# Antibody Fv design against an Rrf2 family transcriptional regulator

The target is an Rrf2 family transcriptional regulator from a candidate division WOR-3 bacterium.

Target sequence: MVKISQKTRYAVRALIRLSTYGNEGTTLKQISFKENIPLKFLEQIFSALVKAGILESKRGAEGGYRLKKDLSEITLYEVMKALREDVKLARCFDFVKKECPLAEYCSVESFWKELQNKITKIFEETTLGRK

Starting Fv, with heavy (HC) and light (LC) chains each numbered sequentially: VH: QVQLVQSGAEVKKPGASVKVSCKASGYTKGTNLMHWVRQAPGQGLEWIGKIATSYGITHFNQKFEDRATLTVDRSTSTVYMELSSLRSEDTAVYYCAKESTKGIEYWGQGTTVTVSS VL: DIQMTQSPSSLSASVGDRVTITCRTSGNAKRRIAWYQQKPGKAPKLLIYNADKLADAVPSRFSGSGSGTDYTLTISSLQPEDFATYYCQHSSAELYTFGGGTKVEIK

Predicted structure:
């Protein structure tokens, strides 16, 4: 079963909350309070989202974070990639790690690969913006 | 281009409610924030509140928090502002406006609400 | 809540004059200040955002400056079409507040 991690779920909630503050954005403390997300966890998430170009950190006395693009331009796939999450159905799809000892004899690999591609495409096409 | 079209003028009695619509067309980059701002005759601008239209999350000027309601119908790209328990001092022009990456950049034509006995 | 004091409430000036309007905030506004122009019977028009950045299609005679609690809109050479009321506006994460306005009359 495909399962969205707690980290990804927190990231999605935090990004949606952040979008309600307009161009000014807000602090991690405010998002942590409003969404009931542990502050330390949110720090790790936002650091990764800044590195991925989804968020911008604000310098100086203002501090805080803002979105670099609208929710309709943020895909679920890029959020998961920023958090180093994947959607692989089986370990044999990990081309860096060849964990299936029968790979050369697997007659159904193309069936599972086609399914994996469809799932990946759904995540690539799913944005955080509605409508 | 972004265009905001508001419903027509309203005349109301004290104690009634009014519901003003604001239909948005066109695309804008940035947050999907819609604002409501009013202006009484001869007076300045007064911010009522905002709604983030993707999920309907609102923030209000404390003055209006108990009487104002903001909703969105995403299928028609229309935002609504309802103000209840009207009094004569609620007589004003009511503007909807859309926030861009620069600020509150796109404004509706305004809706005159007159509250008189 | 940041309170806004805009001054003067009105002024008269001649075409070509330099006009300065001030907006003072009760606490550090962190340069989250915008300026709007409103002509009679019309919706407000965004002039300046983030204290000193010009909005699209705004003439370069308009400029903004300031930090902390003191912010200024300047019109370097007043034109006949600049007859209007001007508003400063502060935004926090949740809340937006307008100043009381400055009516500019041209002699």
């Amino acid at each position: 079963m495909v399962k969205i991690s707690q980290k990804t779920r927190y990231a999605v909630r935090a990004l949606i909350r952040l979008s309600t503050y307009g161009n000014e954005g807000t602090t991690l403390k405010q998002i942590s309070f409003k969404e009931n997300i542990p502050l330390k966890f949110l720090e790790q998430i936002f650091s990764a989202l800044v590195k991925a170009g989804i968020l911008e950190s604000k310098r100086g006395a203002e501090g805080g974070y803002r979105l670099k693009k609208d929710l309709s331009e943020i895909t679920l796939y890029e959020v998961m990639k920023a958090l180093r999450e994947d959607v692989k159905l089986a370990r044999c799809f990990d081309f860096v790690k060849k964990e299936c000892p029968l790979a050369e004899y697997c007659s159904v690999e193309s069936f599972w690969k086609e399914l994996q591609n469809k799932i990946t495409k759904i995540f690539e096409e799913t944005t955080l913006g509605r409508k | 281009q972004v265009q905001l079209v508001q419903s027509g003028a309203e005349v109301k009695k004290p104690g009634a409610s009014v519901k003003v619509s604001c239909k948005a067309s066109g695309y804008t980059k940035g947050t999907n924030l819609m604002h409501w701002v009013r202006q009484a005759p001869g007076q300045g601008l007064e911010w009522i509140g905002k709604i983030a239209t993707s999920y309907g999350i609102t923030h209000f000027n404390q003055k209006f928090e108990d009487r104002a309601t903001l909703t969105v119908d995403r299928s028609t790209s229309t935002v609504y502002m309802e103000l209840s328990s009207l009094r004569s001092e609620d007589t004003a022009v009511y503007y909807c406006a859309k926030e861009s990456t620069k600020g509150i950049e796109y404004w509706g034509q305004g809706t005159t609400v007159t509250v008189s006995s | 809540d940041i309170q806004m004091t805009q001054s003067p409430s009105s002024l008269s000036a001649s075409v070509g004059d330099r006009v300065t309007i001030t907006c003072r905030t009760s606490g550090n506004a962190k340069r989250r200040i915008a300026w709007y122009q409103q002509k009679p019977g019309k919706a407000p028009k965004l002039l300046i955002y983030n204290a000193d950045k010009l909005a699209d299609a705004v003439p370069s005679r308009f400029s903004g400056s300031g930090s902390g609690t003191d912010y200024t809109l300047t019109i370097s050479s007043l034109q006949p079409e600049d007859f209007a009321t001007y508003y400063c506006q502060h935004s926090s994460a949740e809340l937006y507040t307008f100043g009381g306005g400055t009516k500019v009359e041209i002699k």

All structures and binding effects here are computed and would need testing at the bench.

## HC G30N+T31F+T101R, LC A93S

With HC G30N+T31F+T101R and LC A93S, predicted binding is stronger. HC Arg101 keeps threonine's backbone hydrogen bond to target Asn23 and adds bonds to the backbone of target Leu67 and Lys68. Its reach may outweigh the like charge of nearby target Arg66.

Where glycine only grazed target Asp70, HC Asn30 rests against it and bonds to target Ser72. LC Ser93 stays against target Tyr21 and gains a bond to the target Gly25 backbone, while HC Phe31 loses threonine's contact with target Gly22. No single replacement can claim the gain, and all four enter the parent sequence.

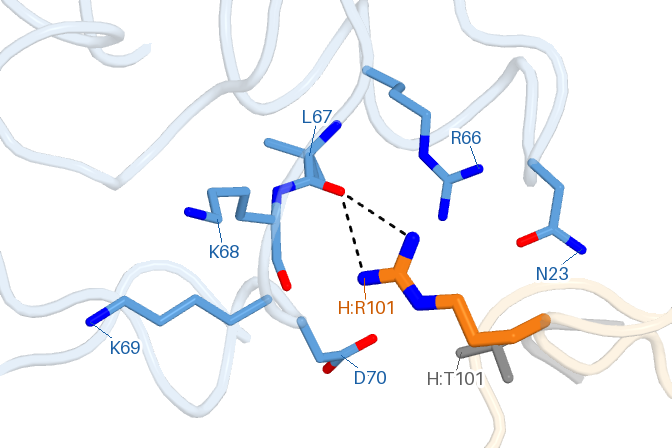
HC T101R near target Asn23, Arg66, Leu67 and Lys68, with the old side chain gray, the new one orange and target residues blue. Each close-up shows one of several predicted models, with close polar atoms joined by dashes; a bond that most other predictions lack is treated as absent in the text.

## HC L33G+Y55V+R101K, LC S93L

HC L33G+Y55V+R101K with LC S93L has a strongly negative predicted effect. No reliable complex emerges, so explanations are inferences from the parent's contacts. HC Tyr55 lies against target Ile16 and Arg130 and bonds to the target Leu128 backbone, which valine's side chain cannot do. Lysine keeps the charge of HC Arg101 but has fewer hydrogen-bond donors.

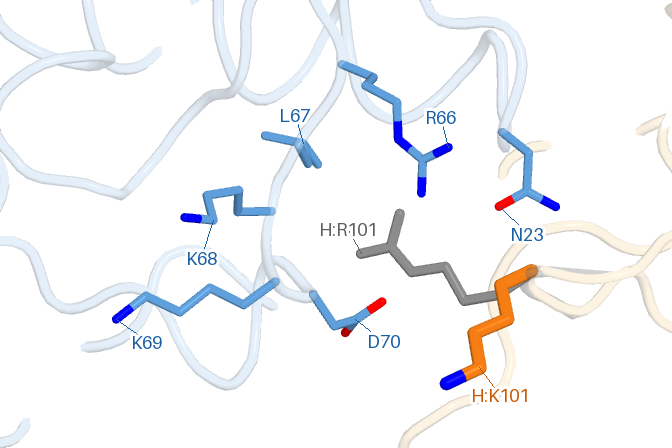
HC R101K laid onto the parent's pose, near target Asn23, Leu67 and Lys68.

## HC N30G+F31T+R101S

Predicted binding is weaker for HC N30G+F31T+R101S. HC Thr31 recovers target Gly22, but HC Gly30 loses the bond to target Ser72, and HC Ser101 keeps only the backbone bond to target Asn23. Bonds from HC Glu99 to the Asn23 backbone and LC Ser91 to target Glu24 also disappear. Since LC Ser93 remains, the three HC residues appear to matter as a group.

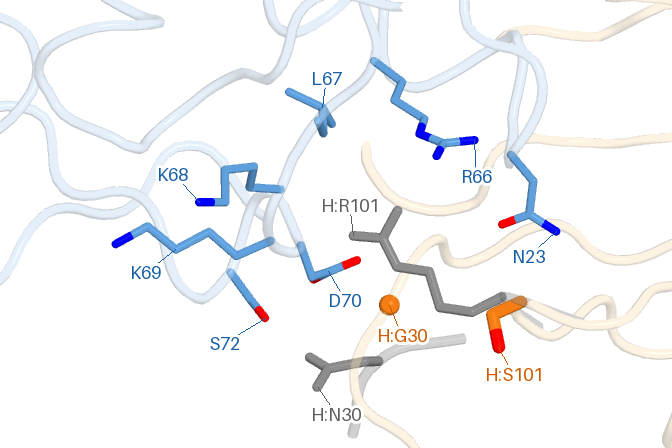
HC R101S and N30G near target Asn23, Leu67, Lys68, Asp70 and Ser72.

## HC N30R+A52Q

HC N30R+A52Q makes predicted binding much weaker, leaving the placement uncertain. HC Ala52 sits against target Thr20, where glutamine may not fit, and arginine may be too long to reproduce HC Asn30's bond to target Ser72.

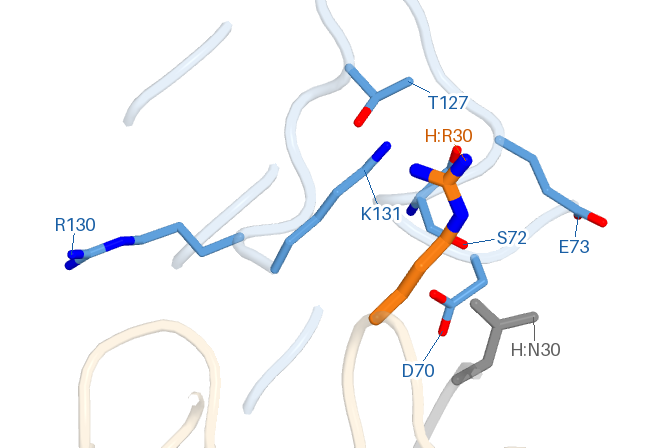
HC N30R laid onto the parent's pose, near target Asp70, Ser72 and Glu73.

## HC L33E+Y55D+R101E

For HC L33E+Y55D+R101E, the predicted effect is strongly negative, with no dependable structure. Acids might seem suited to target Arg66 and Arg130. However, a carboxylate cannot donate hydrogen bonds to backbone carbonyls as HC Arg101 can, and aspartate lacks the ring HC Tyr55 lays against target Ile16.

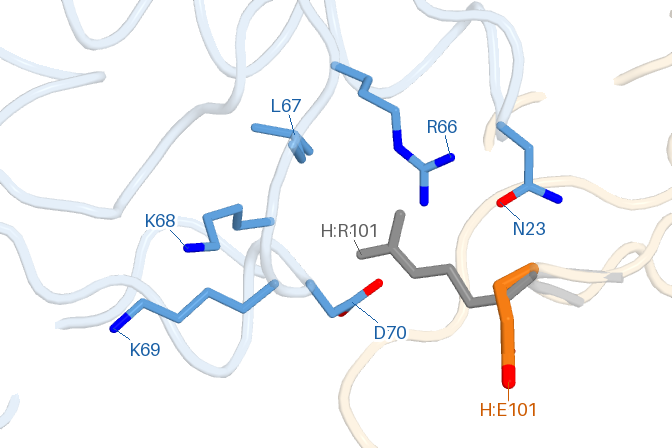
HC R101E laid onto the parent's pose, near target Arg66, Leu67 and Lys68.

## HC L33V+R101F, LC S93D

HC L33V+R101F plus LC S93D gives far weaker predicted binding and no settled pose. Phenylalanine cannot make HC Arg101's side-chain hydrogen bonds. Aspartate at LC 93 may also be unwelcome so near target Glu24.

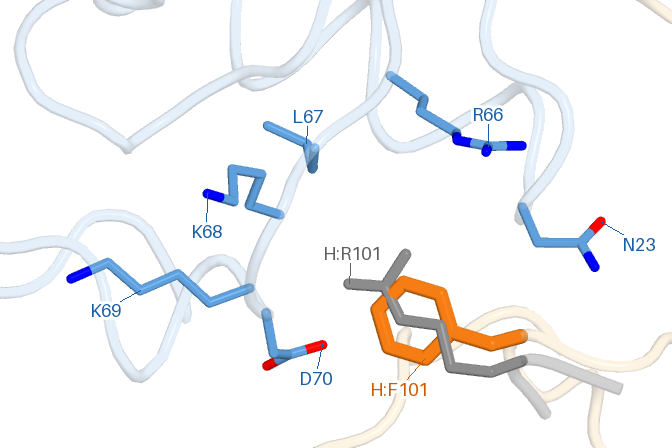
HC R101F near target Asn23, Arg66, Leu67 and Lys68.

## HC N30R+R101W, LC R32Y

Combining HC N30R+R101W with LC R32Y has a large negative predicted effect, and the complex is unresolved. Tyrosine cannot keep LC Arg32's salt bridge to target Glu24, while rigid tryptophan is a poor stand-in for HC Arg101 along the target backbone.

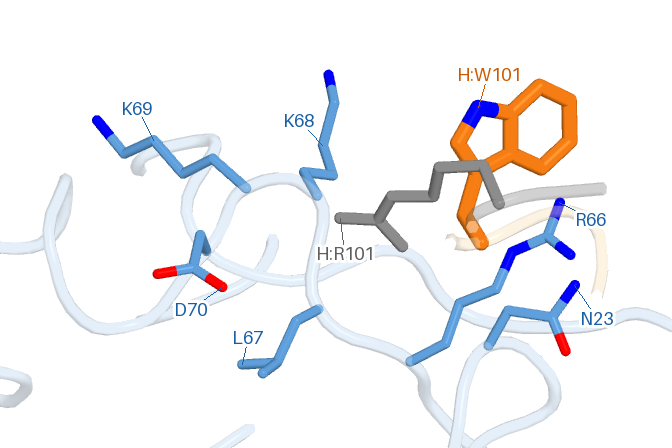
HC R101W near target Asn23, Arg66, Leu67 and Lys68.

## HC N30D, LC R32W

Under HC N30D and LC R32W, predicted binding is again much weaker, without a trustworthy pose. Tryptophan forfeits the salt bridge to target Glu24, and HC Asp30 would put a negative charge beside target Asp70. Either could be responsible.

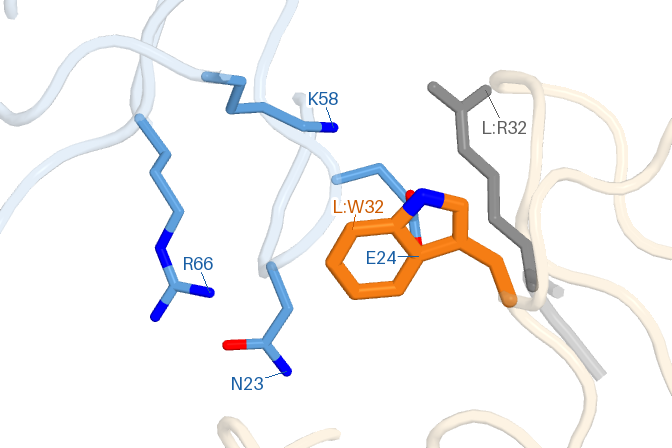
LC R32W laid onto the parent's pose, near target Glu24 and Lys58.

## HC I57L+R101T

The predicted effect of HC I57L+R101T is sharply negative. Threonine is probably too short to reach target Leu67 and Lys68, and leucine changes the shape that HC Ile57 presents to target Thr20. The starting design did dock with HC Thr101, so that reversion may not explain why this mutant has no clear pose.

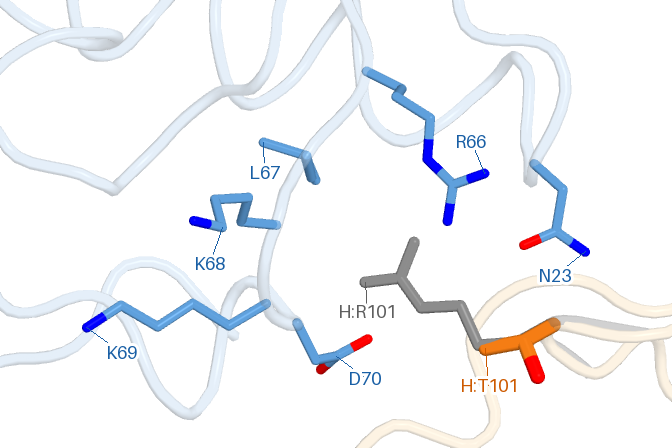
HC R101T laid onto the parent's pose, near target Asn23, Leu67 and Lys68.

## HC L33Y+H59L, LC S93D+E94V

HC L33Y+H59L with LC S93D+E94V leaves predicted binding far weaker and the docking uncertain. HC His59, LC Ser93 and LC Glu94 all touch target Tyr21, so its surroundings change at once. Valine also cannot keep Glu94's hydrogen bond to target Gln30 or salt bridge to target Lys34.

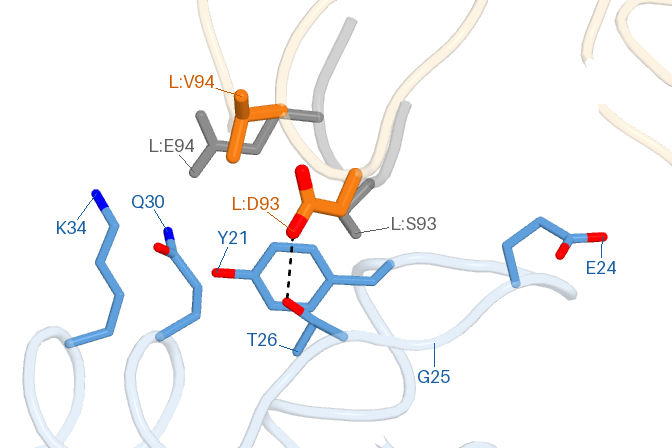
LC S93D and E94V near target Tyr21, Gly25, Gln30 and Lys34.

## HC I57L+E99R

HC I57L+E99R has a strongly negative predicted effect and yields no credible complex. HC Glu99 hydrogen-bonds to both the side chain and backbone of target Asn23. Swapping this acceptor for a longer, positive donor probably disrupts that pairing, though I57L may contribute.

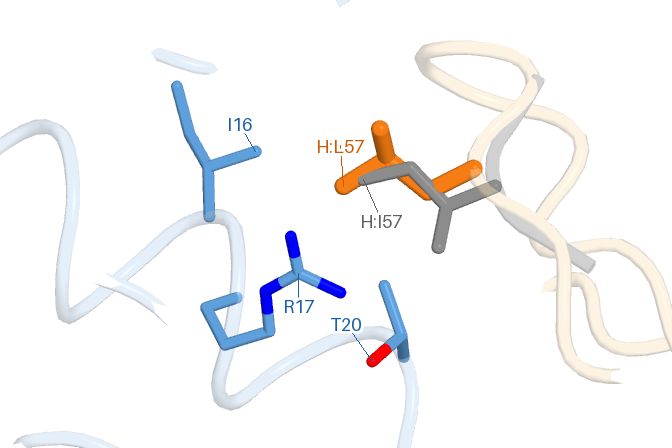
HC I57L near target Ile16, Arg17 and Thr20.

## HC Y55F+H59F+E99R, LC K30Y

Predicted binding becomes much weaker with HC Y55F+H59F+E99R and LC K30Y, and the pose is undetermined. Besides disturbing the pairing with target Asn23, this mutant removes the HC Tyr55 hydroxyl near target Leu128 and the charge behind LC Lys30's salt bridge to target Glu62.

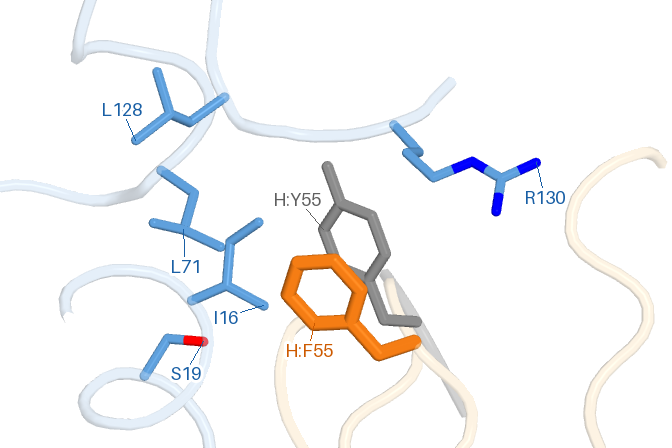
HC Y55F laid onto the parent's pose, near target Ile16, Leu128 and Arg130.

## HC S100T, LC R32D

Pairing HC S100T with LC R32D gives a large negative predicted effect and no firm placement. HC Ser100 bonds to target Asn23 through its backbone, which threonine could also do. The likelier cause is LC Asp32, which would repel target Glu24, even though target Lys58 is nearby.

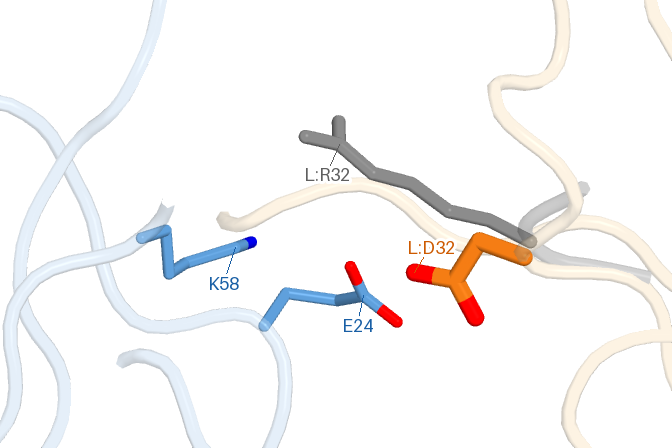
LC R32D laid onto the parent's pose, near target Glu24 and Lys58.

## HC L33F+Y55F

With HC L33F+Y55F, predicted binding is far weaker, and no convincing complex forms. HC Leu33 only brushes target Thr20 and Gly22, but a ring might crowd them. HC Phe55 keeps its ring yet lacks the hydroxyl that presumably bonds to target Leu128.

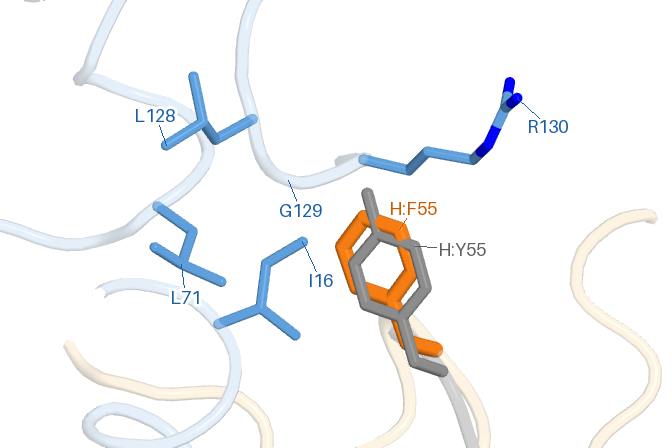
HC Y55F near target Ile16, Leu128 and Arg130.

## HC S54Y, LC L95T+Y96H

For HC S54Y with LC L95T+Y96H, the predicted effect is positive. HC Ser54 only skimmed target Leu71, Gly129 and Arg130. Tyrosine lies against all three and target Asp70, to which it also hydrogen-bonds. Neither LC position has steady target contact before or after, making HC Tyr54 the likeliest, though unisolated, cause.

HC Arg74 trades its like-charge contact with target Arg130 for a bond to that residue's backbone, and LC Ser93 bonds to target Gln30. HC Lys50 loses its bond to target Thr20. This mutant becomes the parent sequence.

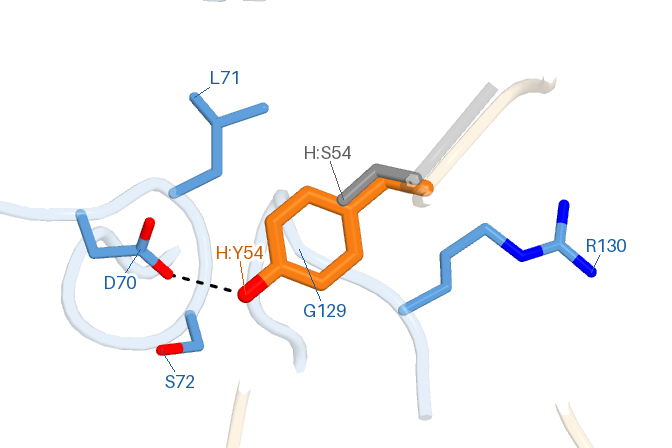
HC S54Y near target Asp70, Leu71, Gly129 and Arg130.

## HC Y55W+I57T, LC S93L+E94L

HC Y55W+I57T together with LC S93L+E94L makes predicted binding much weaker, with no reliable pose. The LC leucines cannot keep the side-chain bonds to target Gln30 or the salt bridge to target Lys34. HC Trp55 may also fit poorly beside target Ile16.

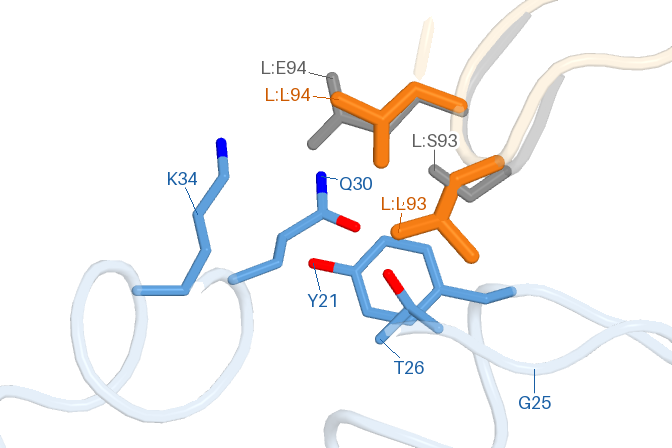
LC S93L and E94L laid onto the parent's pose, near target Tyr21, Gln30 and Lys34.

## HC T53I+T58P

HC T53I+T58P gives stronger predicted binding. Neither position holds a steady target contact before or after, so the effect seems indirect, perhaps through the shape of HC CDR2. New hydrogen bonds join HC Lys50 to the target Tyr21 backbone, HC Tyr54 to target Ser72 and HC His59 to the target Thr20 backbone. LC Ser93 loses its bond to target Gln30, and LC Glu94 its salt bridge to target Lys34. Both replacements are kept.

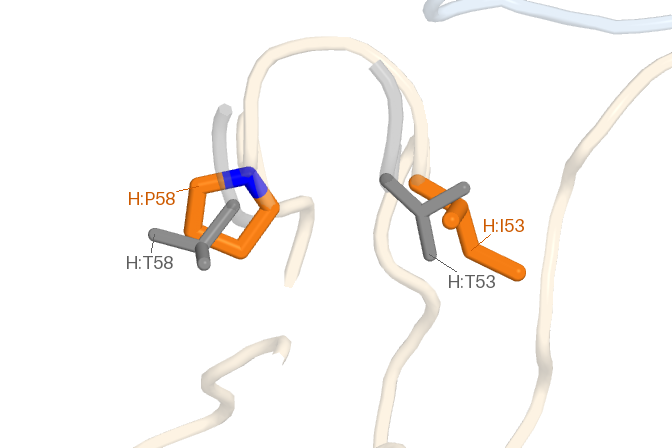
HC T53I and T58P, with no target residue close enough to draw.

## The resulting design

The best design carries HC G30N+T31F+T53I+S54Y+T58P+T101R and LC A93S+L95T+Y96H. Its interface is confidently modelled, and predicted binding is much stronger than at the start.

Final sequence: VH: QVQLVQSGAEVKKPGASVKVSCKASGYTKNFNLMHWVRQAPGQGLEWIGKIAIYYGIPHFNQKFEDRATLTVDRSTSTVYMELSSLRSEDTAVYYCAKESRKGIEYWGQGTTVTVSS VL: DIQMTQSPSSLSASVGDRVTITCRTSGNAKRRIAWYQQKPGKAPKLLIYNADKLADAVPSRFSGSGSGTDYTLTISSLQPEDFATYYCQHSSSETHTFGGGTKVEIK

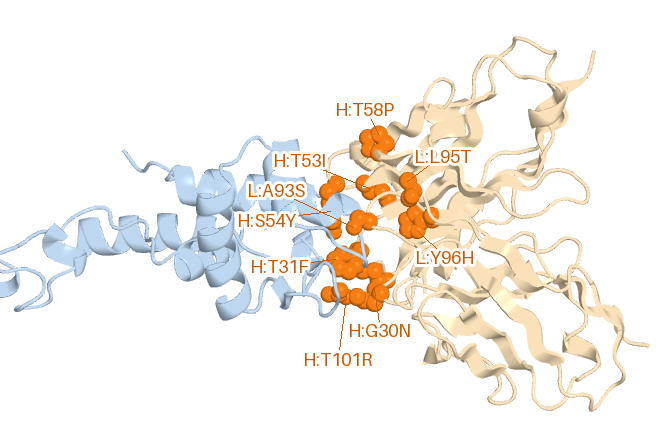
The whole final complex, with the target pale blue, the binder pale orange and side chains that differ from the start as orange spheres.

## What the predictions favor

The interface centers on the target stretch from Thr20 to Gly25. Around target Thr20, the predictions favor HC Leu33, Ala52, Ile57 and His59 as a close-fitting set. Target Asn23 takes hydrogen bonds from HC Glu99 and the backbone of HC 100 and 101, while small, polar LC Ser93 and acidic LC Glu94 serve target Tyr21, Gly25 and Gln30.

Beyond that stretch, they favor a long donor, HC Arg101, for the backbone of target Leu67 and Lys68, and tyrosines at HC 54 and 55 for ring contact plus hydrogen bonding near target Asp70 and Leu128. Positive side chains at LC 30 and 32 suit target Glu62 and Glu24.

They disfavor reversing charge at HC 99, HC 101 or LC 32, stripping hydrogen-bonding groups from HC 55 or LC 93 and 94, and reshaping the side chains around target Thr20. Every mutant combines replacements, so these preferences are inferred for each position rather than isolated.